Client: The target is a DUF2508 domain-containing protein from a Clostridiales bacterium.

Target sequence: MIVNGNDEVIKDEGRIIIEEIEKIKVELDVARQNFDMATDSALIDCYIYEIFALNSKYQYFLKKAKNFGLIAEGFEDISVIA

Starting antibody Fv, with heavy (HC) and light (LC) chains each numbered sequentially: VH: QVQLQESGPGLVKPSETLSLTCTVSGGSISDGDYSWGWIRQPPGKGLEWIGSILAGGMTLYNPSLKSRVTISVDTSKNQFSLKMNSMTAADTAVYYCARDSYVYSYSSGSSRGRYVDYWGQGTLVTVSS VL: QSALTQPPSVSGAPGQRVAISCTGSSANIGAGLAVHWYQQLPRTAPKLLIYGNSKRASGVPDRFSGSQSGTSASLVITGLQPEDEADYFCQSLDFILQAEVFGTGTKVTVL

Predicted complex (target, then binder):
């Protein structure tokens, strides 16, 4: 149970941010595998959209992690897929 | 043999909207194997991808331009178009229409991607009072 | 900074070999995304030269070859001809910029 104004609320939010980052990394890996297997133009473009969306979501949570103090200011991860 | 021809005004006033059309001949714009795009080149400079549209209407835009760009298709005329709002002197460039093709792998990996297999001849657009 | 960097110019005498580098990052070439090359003759539109890293477009002589390694790609012209004097651009998809990106361009001069 999270109590408003408690250190427990802050710890839970930090944990959630890290969990979302790790989940997105897994989703990017799956989307990349699907992109590499595509044999049709519509599928290639579909997976391009999906990878773009996942990278945008990843950058959002990285920014939240920096603002939350979970990673050092000035850290840049410009390649989520590599 | 596919050919692409740009048409539209060569001069646009600052803050106005650029409107260009590309006429496709020797092929169908509805061919699902291809997408159709716009690329620009400022005089004496490099190439910048603006965006592409698929036969089904889905679009990909360069995020640096996305807020002011619209690409559309008119299948009855076998044409696709570019509209770009809020033109400035920095938008002075040669504008090319393009057909995009795809790199596939059917058995073993080669890198995936999209490339331009046909370019229009380009049209200079100058933004000036 | 440009996502794909090329030398501004290279030069060679007729018959010589020139190489043009295209330096990218883990967001594009280093992510295993294909590199394509375009030749732009003076006052003309670009023309496809190489696609899929190393495949020559129809009608392109075999003295043009492309390759990719790590985060970089290379276009090599052997047996340099006067008609090869042009600007050359590489291209790749970039997953972080969410765009097709072109290299900064290389002017080839035949001496």
């Amino acid at each position: 149970m999270i109590v408003n104004g408690n250190d427990e609320v802050i710890k839970d939010e930090g944990r959630i941010i890290i969990e979302e980052i790790e989940k997105i990394k897994v989703e990017l890996d799956v989307a990349r595998q699907n992109f590499d297997m595509a044999t049709d133009s519509a599928l290639i473009d579909c997976y391009i959209y999906e990878i773009f969306a996942l990278n945008s979501k990843y950058q959002y949570f990285l920014k939240k992690a920096k603002n939350f103090g979970l990673i050092a200011e000035g850290f840049e991860d410009i390649s989520v897929i590599a | 043999q596919v050919q692409l021809q740009e048409s539209g005004p060569g001069l646009v006033k600052p803050s106005e909207t650029l409107s260009l059309t590309c006429t496709v001949s020797g092929g169908s714009i509805s061919d699902g194997d291809y997408s159709w795009g716009w690329i620009r080149q400022p005089p004496g400079k490099g190439l910048e991808w603006i965006g592409s549209i698929l036969a089904g209407g889905m679009t990909l835009y360069n995020p640096s331009l996305k807020s002011r760009v619209t690409i559309s298709v008119d299948t009855s005329k076998n044409q696709f178009s570019l509209k770009m709002n809020s033109m400035t002197a920095a938008d002075t460039a040669v504008y090319y229409c393009a057909r995009d093709s795809y790199v596939y792998s059917y058995s073993s990996g080669s890198s995936r991607g999209r490339y331009v297999d046909y370019w229009g001849q380009g049209t200079l657009v100058t933004v000036s009072s | 900074q440009s996502a794909l960097t090329q030398p501004p110019s290279v030069s060679g005498a007729p018959g010589q070999r020139v190489a043009i580098s295209c330096t990218g990052s883990s967001a594009n070439i280093g992510a295993g995304l294909a590199v394509h090359w375009y030749q732009q003759l003076p006052r003309t539109a670009p023309k496809l030269l190489i696609y899929g890293n190393s495949k020559r477009a129809s009608g392109v002589p075999d003295r043009f070859s492309g390759s990719q390694s790590g985060t970089s790609a290379s276009l090599v012209i052997t047996g340099l001809q006067p008609e090869d004097e042009a600007d050359y651009f590489c291209q790749s998809l970039d997953f972080i910029l969410q765009a097709e990106v072109f290299g900064t361009g290389t002017k080839v001069t035949v001496l």

Consultant: All structures and outcomes here are computed predictions, untested by experiment.

Client: The first step combines HC Asp33Thr, HC Val103Leu and LC Gln98Trp. What happens?

Consultant: HC Asp33 and Val103 only graze the target, while LC Gln98 rests on target Phe52 and hydrogen-bonds to its backbone and to Ser56. Predicted binding is much weaker, with no reliable pose. Losing glutamine's hydrogen bonds may matter, but the substitutions cannot be separated.

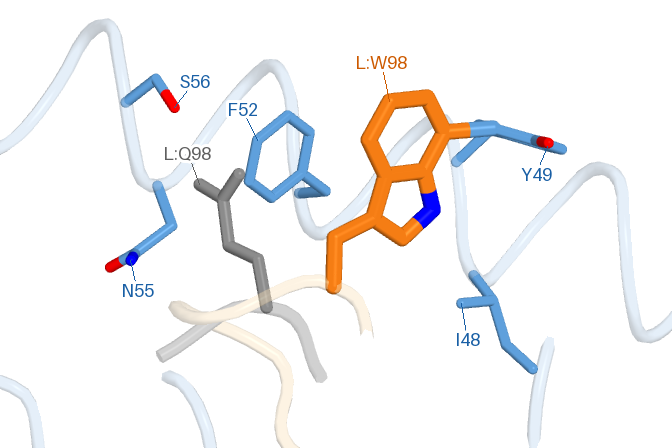
LC Gln98Trp near target Phe52 and Ser56, with the old side chain gray, the new one orange and target residues blue. The close-ups each come from a single predicted structure, whose polar contacts are dashed; the text goes by what most predictions agree on, which may be fewer bonds.

Client: And HC Met58Pro, where methionine lies against target Tyr49?

Consultant: This is a better predicted binder and becomes the current lead. Proline sits against target Asp45 and Cys46, and HC Leu54 moves from Asp45 to Ser41 and Ala42. The rigid ring probably seats the loop more favorably, even though HC Thr59 loses its hydrogen bond to target Tyr49.

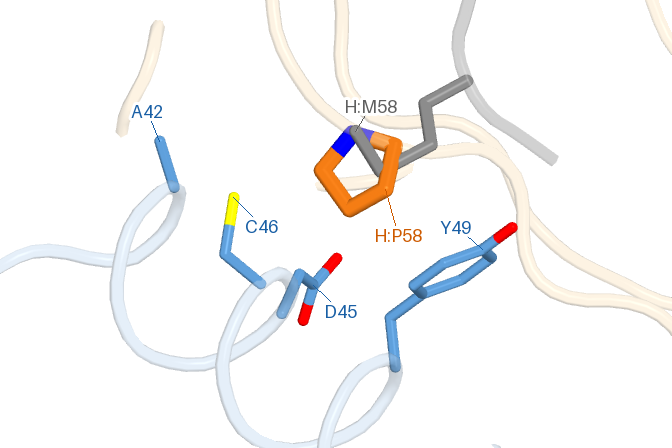
HC Met58Pro beside target Asp45, Cys46 and Tyr49.

Client: What about HC Pro58Ile, replacing that ring beside target Asp45 and Cys46?

Consultant: Predicted binding is weaker. Isoleucine returns to target Tyr49, and HC Leu54 returns to Asp45. That resembles the methionine arrangement, suggesting that loop shape counts for more here than hydrophobic bulk.

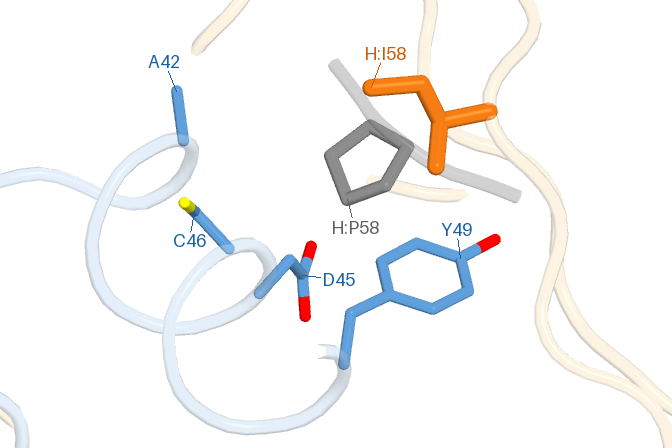
HC Pro58Ile beside target Asp45, Cys46 and Tyr49.

Client: HC Leu60 contacts target Ile48 and Tyr49. How does Leu60Ile fare?

Consultant: It makes a poorer predicted binder. Isoleucine meets target Asp45 instead, and HC Arg114 also loses touch with Ile48. Branching nearer the backbone may fit this hydrophobic patch less well.

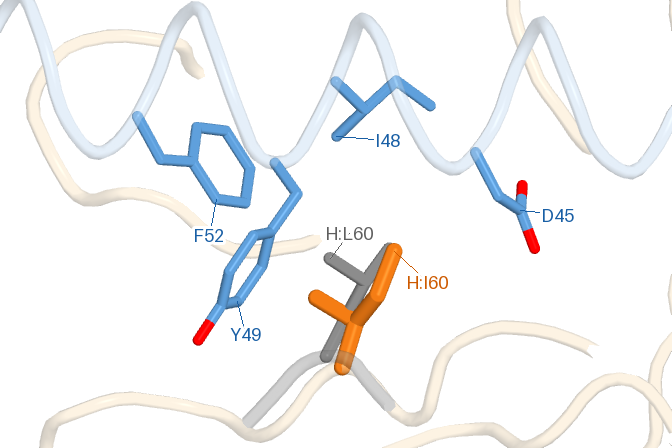
HC Leu60Ile near target Asp45, Ile48 and Tyr49.

Client: Next come HC Asp33Gln, HC Tyr102Leu and LC Ala31Gly.

Consultant: HC Asp33 and LC Ala31 make backbone hydrogen bonds with target Ser41 and Arg32, respectively. HC Tyr102 covers target Ser41, Ile44 and Asp45, hydrogen-bonding to the last. The combination weakens predicted binding. Glycine keeps its bond, but glutamine only brushes Ser41 and leucine loses Asp45. Either loss could contribute.

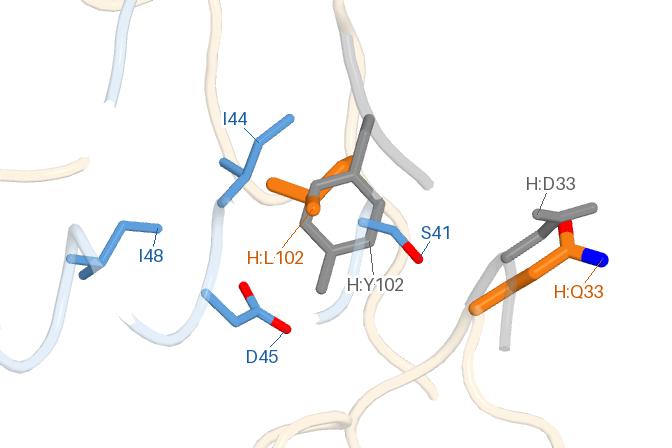
HC Tyr102Leu and Asp33Gln near target Ser41, Ile44 and Asp45.

Client: What of HC Asp33Tyr, Asp100Leu and Val116Phe together?

Consultant: Of the old residues, only HC Asp33 steadily touches the target, through that bond to Ser41. Predicted binding is stronger, and all three substitutions join HC Pro58 in the current lead. Tyrosine keeps the bond, the other two make no steady target contact, and HC Leu60 adds target Asp45. Removing negative charges near an acidic surface might help, as might internal packing, but no single substitution can be credited.

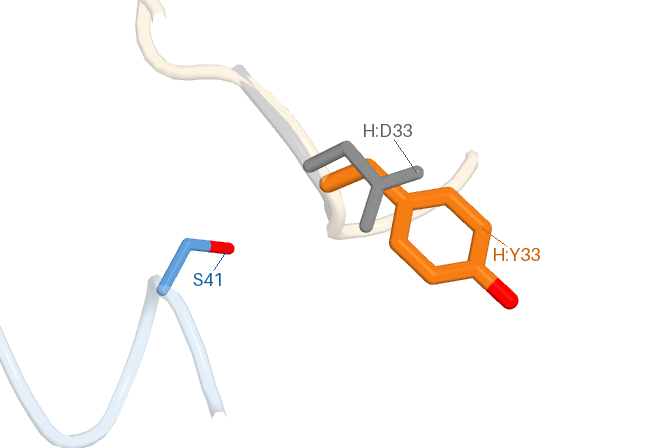
HC Asp33Tyr beside target Ser41.

Client: Suppose we make HC Leu54Tyr, LC Phe95Leu and LC Ala99Tyr.

Consultant: HC Leu54 touches target Ser41 and Ala42, and LC Ala99 skims Phe52. LC Phe95 nestles among target Arg32, Phe35, Ile51, Phe52 and Ile81, with a backbone hydrogen bond to Asn55. The result is a poorer predicted binder. Both tyrosines keep the earlier contacts, while leucine loses target Phe35, Phe52 and Ile81. An underfilled pocket is a plausible, unproven cause.

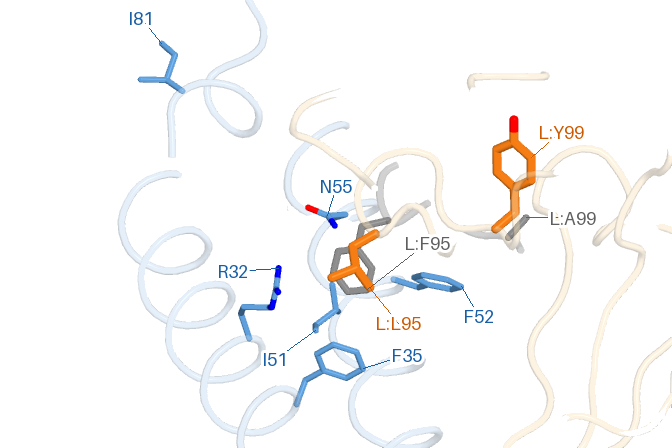
LC Phe95Leu and Ala99Tyr near target Phe35, Ile51, Phe52 and Ile81.

Client: And HC Leu54Ala alone, at that spot by target Ser41 and Ala42?

Consultant: Predicted binding is about the same, so leucine stays. Alanine retains target Ala42, while HC Gly32 and Tyr34 take over hydrogen bonding to Ser41 from HC Tyr33. Leucine's bulk seems dispensable.

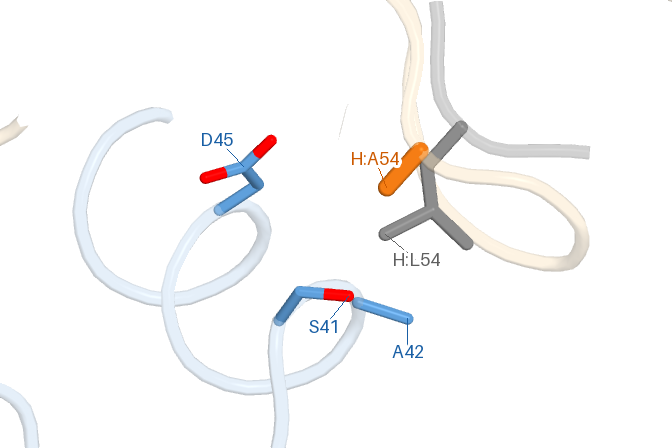
HC Leu54Ala near target Ser41 and Ala42.

Client: How about HC Tyr102Leu by itself, where tyrosine spans target Ser41, Ile44 and Asp45?

Consultant: Predicted binding is far weaker. Leucine keeps only target Ile44, and HC Leu60 and Arg114 both lose Ile48. The broad ring and its hydrogen bond to Asp45 probably steady this region. The earlier combination containing this substitution lost less, so context seems to affect the cost.

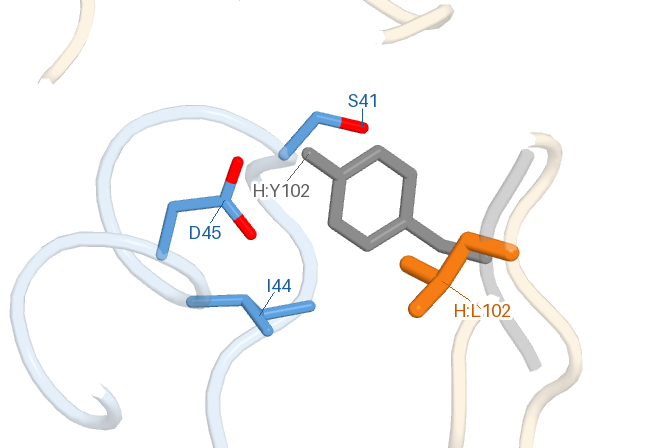
HC Tyr102Leu beside target Ser41, Ile44 and Asp45.

Client: What do HC Gly32Leu, LC Ala27Glu and LC Leu93Asp do?

Consultant: HC Gly32 lightly touches target Ser41, LC Ala27 has no steady partner, and LC Leu93 lies against target Ile48 and Phe52. This is a much poorer predicted binder, without a dependable pose. Placing a charge against hydrophobic residues is likely costly, though the other substitutions may share the blame.

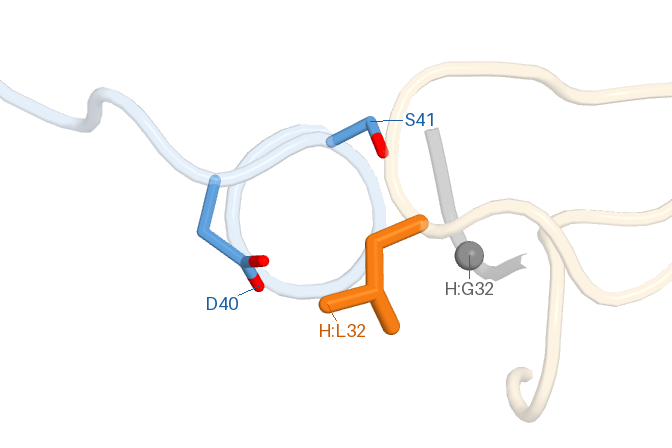
HC Gly32Leu, laid onto the earlier design's pose, near target Asp40 and Ser41.

Client: Now take HC Tyr34Leu, HC Arg112Lys and LC Ala99Ile.

Consultant: HC Tyr34 and LC Ala99 have only glancing contacts. HC Arg112 lies along target Phe35 and Asp36 and hydrogen-bonds to the Asp36 backbone. Predicted binding weakens sharply. The pose shifts, and none of the new residues holds a steady contact. Lysine keeps the charge but lacks arginine's flat, hydrogen-bonding tip, which may be part of the explanation.

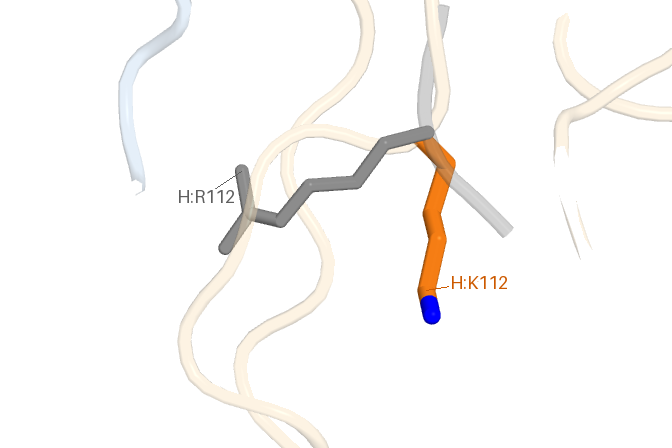
HC Arg112Lys, with the old binder laid onto the new pose and no target residue close enough to draw.

Client: What if LC Phe95Asn replaces the ring among target Phe35, Ile51 and Phe52?

Consultant: That alone gives a far poorer predicted binder, and no trustworthy pose emerges. A small polar amide is presumably ill suited to this mostly hydrophobic pocket.

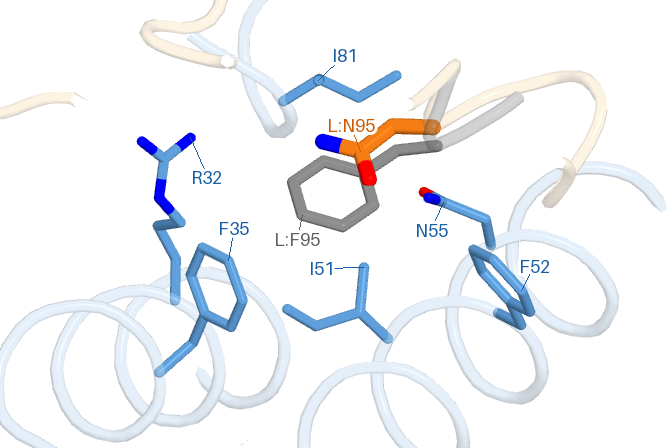
LC Phe95Asn, laid onto the earlier design's pose, near target Phe35, Ile51 and Phe52.

Client: HC Gly56 has no steady target contact. What does Gly56Ser do?

Consultant: It leaves predicted binding essentially unchanged and is not carried forward. Serine finds no lasting target partner either, so the loop apparently accommodates it without benefit.

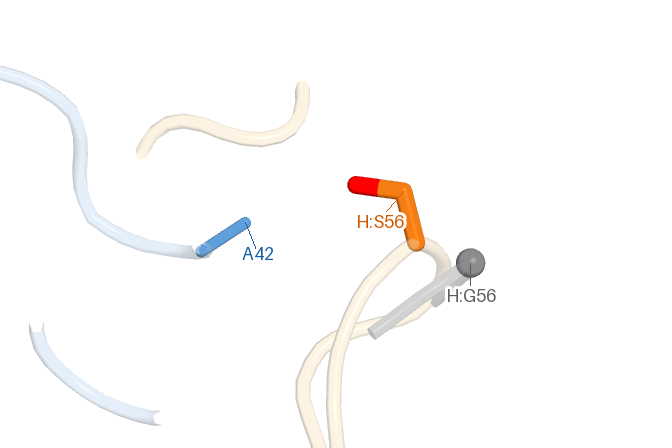
HC Gly56Ser near target Ala42.

Client: And HC Tyr33Phe, HC Tyr102His and LC Asp94Val?

Consultant: HC Tyr33 has its backbone bond to target Ser41, HC Tyr102 its side-chain bond to Asp45, and LC Asp94 a faint contact with Phe52. Predicted binding is much weaker, and the pose is uncertain. Histidine may be too short to stand in for HC Tyr102, consistent with the leucine result, but its effect is not isolated.

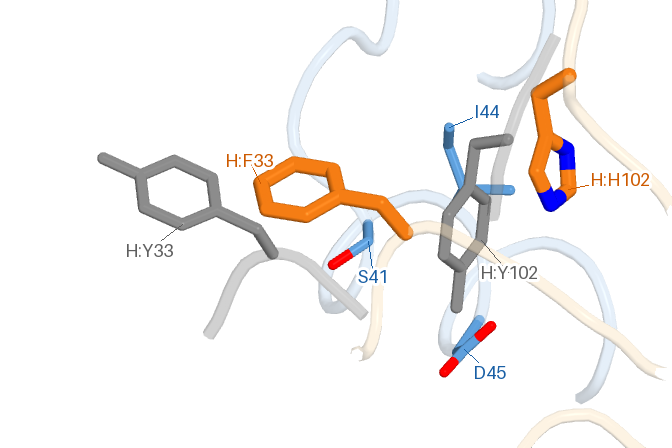
HC Tyr102His and Tyr33Phe near target Ser41, Ile44 and Asp45.

Client: How does LC Phe95Ile fare, where the ring reaches from target Arg32 to Ile81?

Consultant: It is a poorer predicted binder. Isoleucine touches target Ile51 and Val80, giving up the aromatic neighbors and the Asn55 bond. It costs less than asparagine, suggesting that hydrophobicity helps but cannot replace the ring's shape.

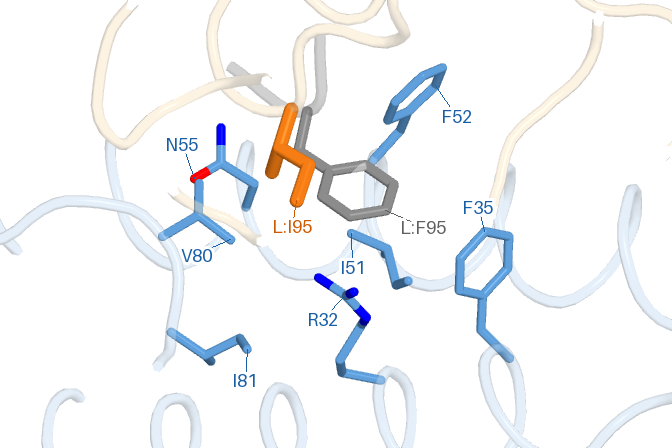
LC Phe95Ile near target Phe35, Ile51, Phe52 and Val80.

Client: What about HC Ser101Ala, where serine makes no steady target contact?

Consultant: There is little change in predicted binding, and the current lead stands. Alanine likewise has no target partner, though LC Phe95 loses target Ile81. The serine hydroxyl appears unimportant.

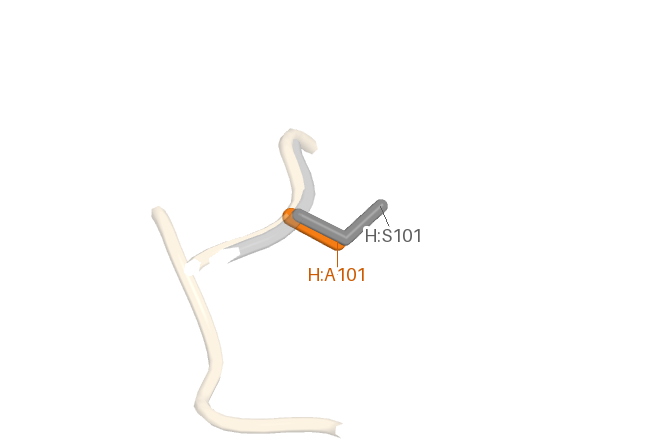
HC Ser101Ala, with no target residue close enough to draw.

Client: Consider HC Pro58Glu, HC Leu60Asn and LC Phe95Trp.

Consultant: HC Pro58 rests on target Asp45 and Cys46, HC Leu60 on Asp45, Ile48 and Tyr49, and LC Phe95 in its pocket. Predicted binding is far weaker, with no convincing pose. Glutamate could repel Asp45, asparagine removes hydrophobic surface, and tryptophan may be too large, but their effects are entangled.

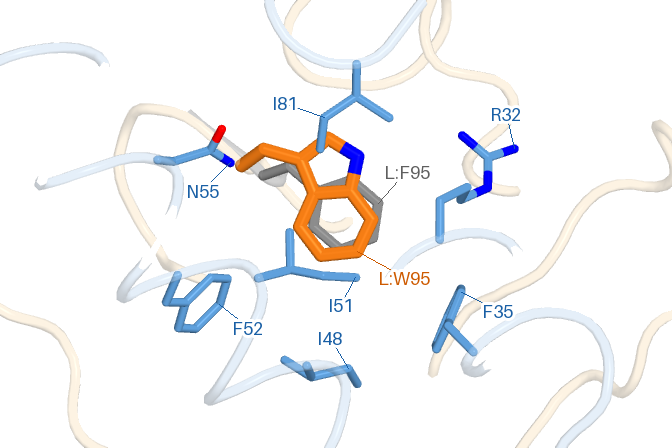
LC Phe95Trp near target Phe35, Ile51 and Phe52.

Client: Which design comes out best overall?

Consultant: The one carrying HC Asp33Tyr, Met58Pro, Asp100Leu and Val116Phe. It is a much better predicted binder than the start, although confidence in its modelled interface is only moderate.

Its sequence: VH: QVQLQESGPGLVKPSETLSLTCTVSGGSISDGYYSWGWIRQPPGKGLEWIGSILAGGPTLYNPSLKSRVTISVDTSKNQFSLKMNSMTAADTAVYYCARLSYVYSYSSGSSRGRYFDYWGQGTLVTVSS VL: QSALTQPPSVSGAPGQRVAISCTGSSANIGAGLAVHWYQQLPRTAPKLLIYGNSKRASGVPDRFSGSQSGTSASLVITGLQPEDEADYFCQSLDFILQAEVFGTGTKVTVL

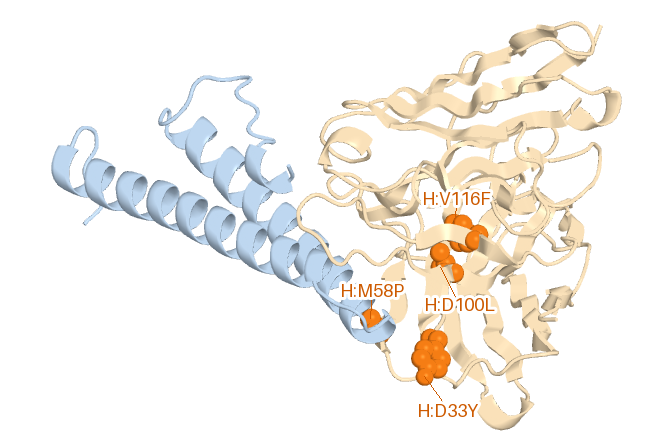
The whole final complex, with the target pale blue, the binder pale orange and side chains that differ from the start as orange spheres.

Client: So what does this target want from a binder?

Consultant: The predictions favor phenylalanine at LC 95, among target Phe35, Ile51 and Phe52, and tyrosine at HC 102, hydrogen-bonded to target Asp45. They also favor proline at HC 58 and leucine at HC 60, along the helix bearing target Asp45 and Tyr49. HC Tyr33, Leu100 and Phe116 are supported only as a set.

Evidence for hydrophobic LC Leu93 and the hydrogen-bonding LC Gln98 and HC Arg112 comes from combined substitutions, while HC Arg114's salt bridge to target Asp45 is never varied. HC 54, 56 and 101 tolerate the small residues tried singly. The predictions argue against shrinking either aromatic anchor, putting isoleucine at HC 58 or 60, or bringing polar side chains onto the hydrophobic face around target Ile48 and Phe52.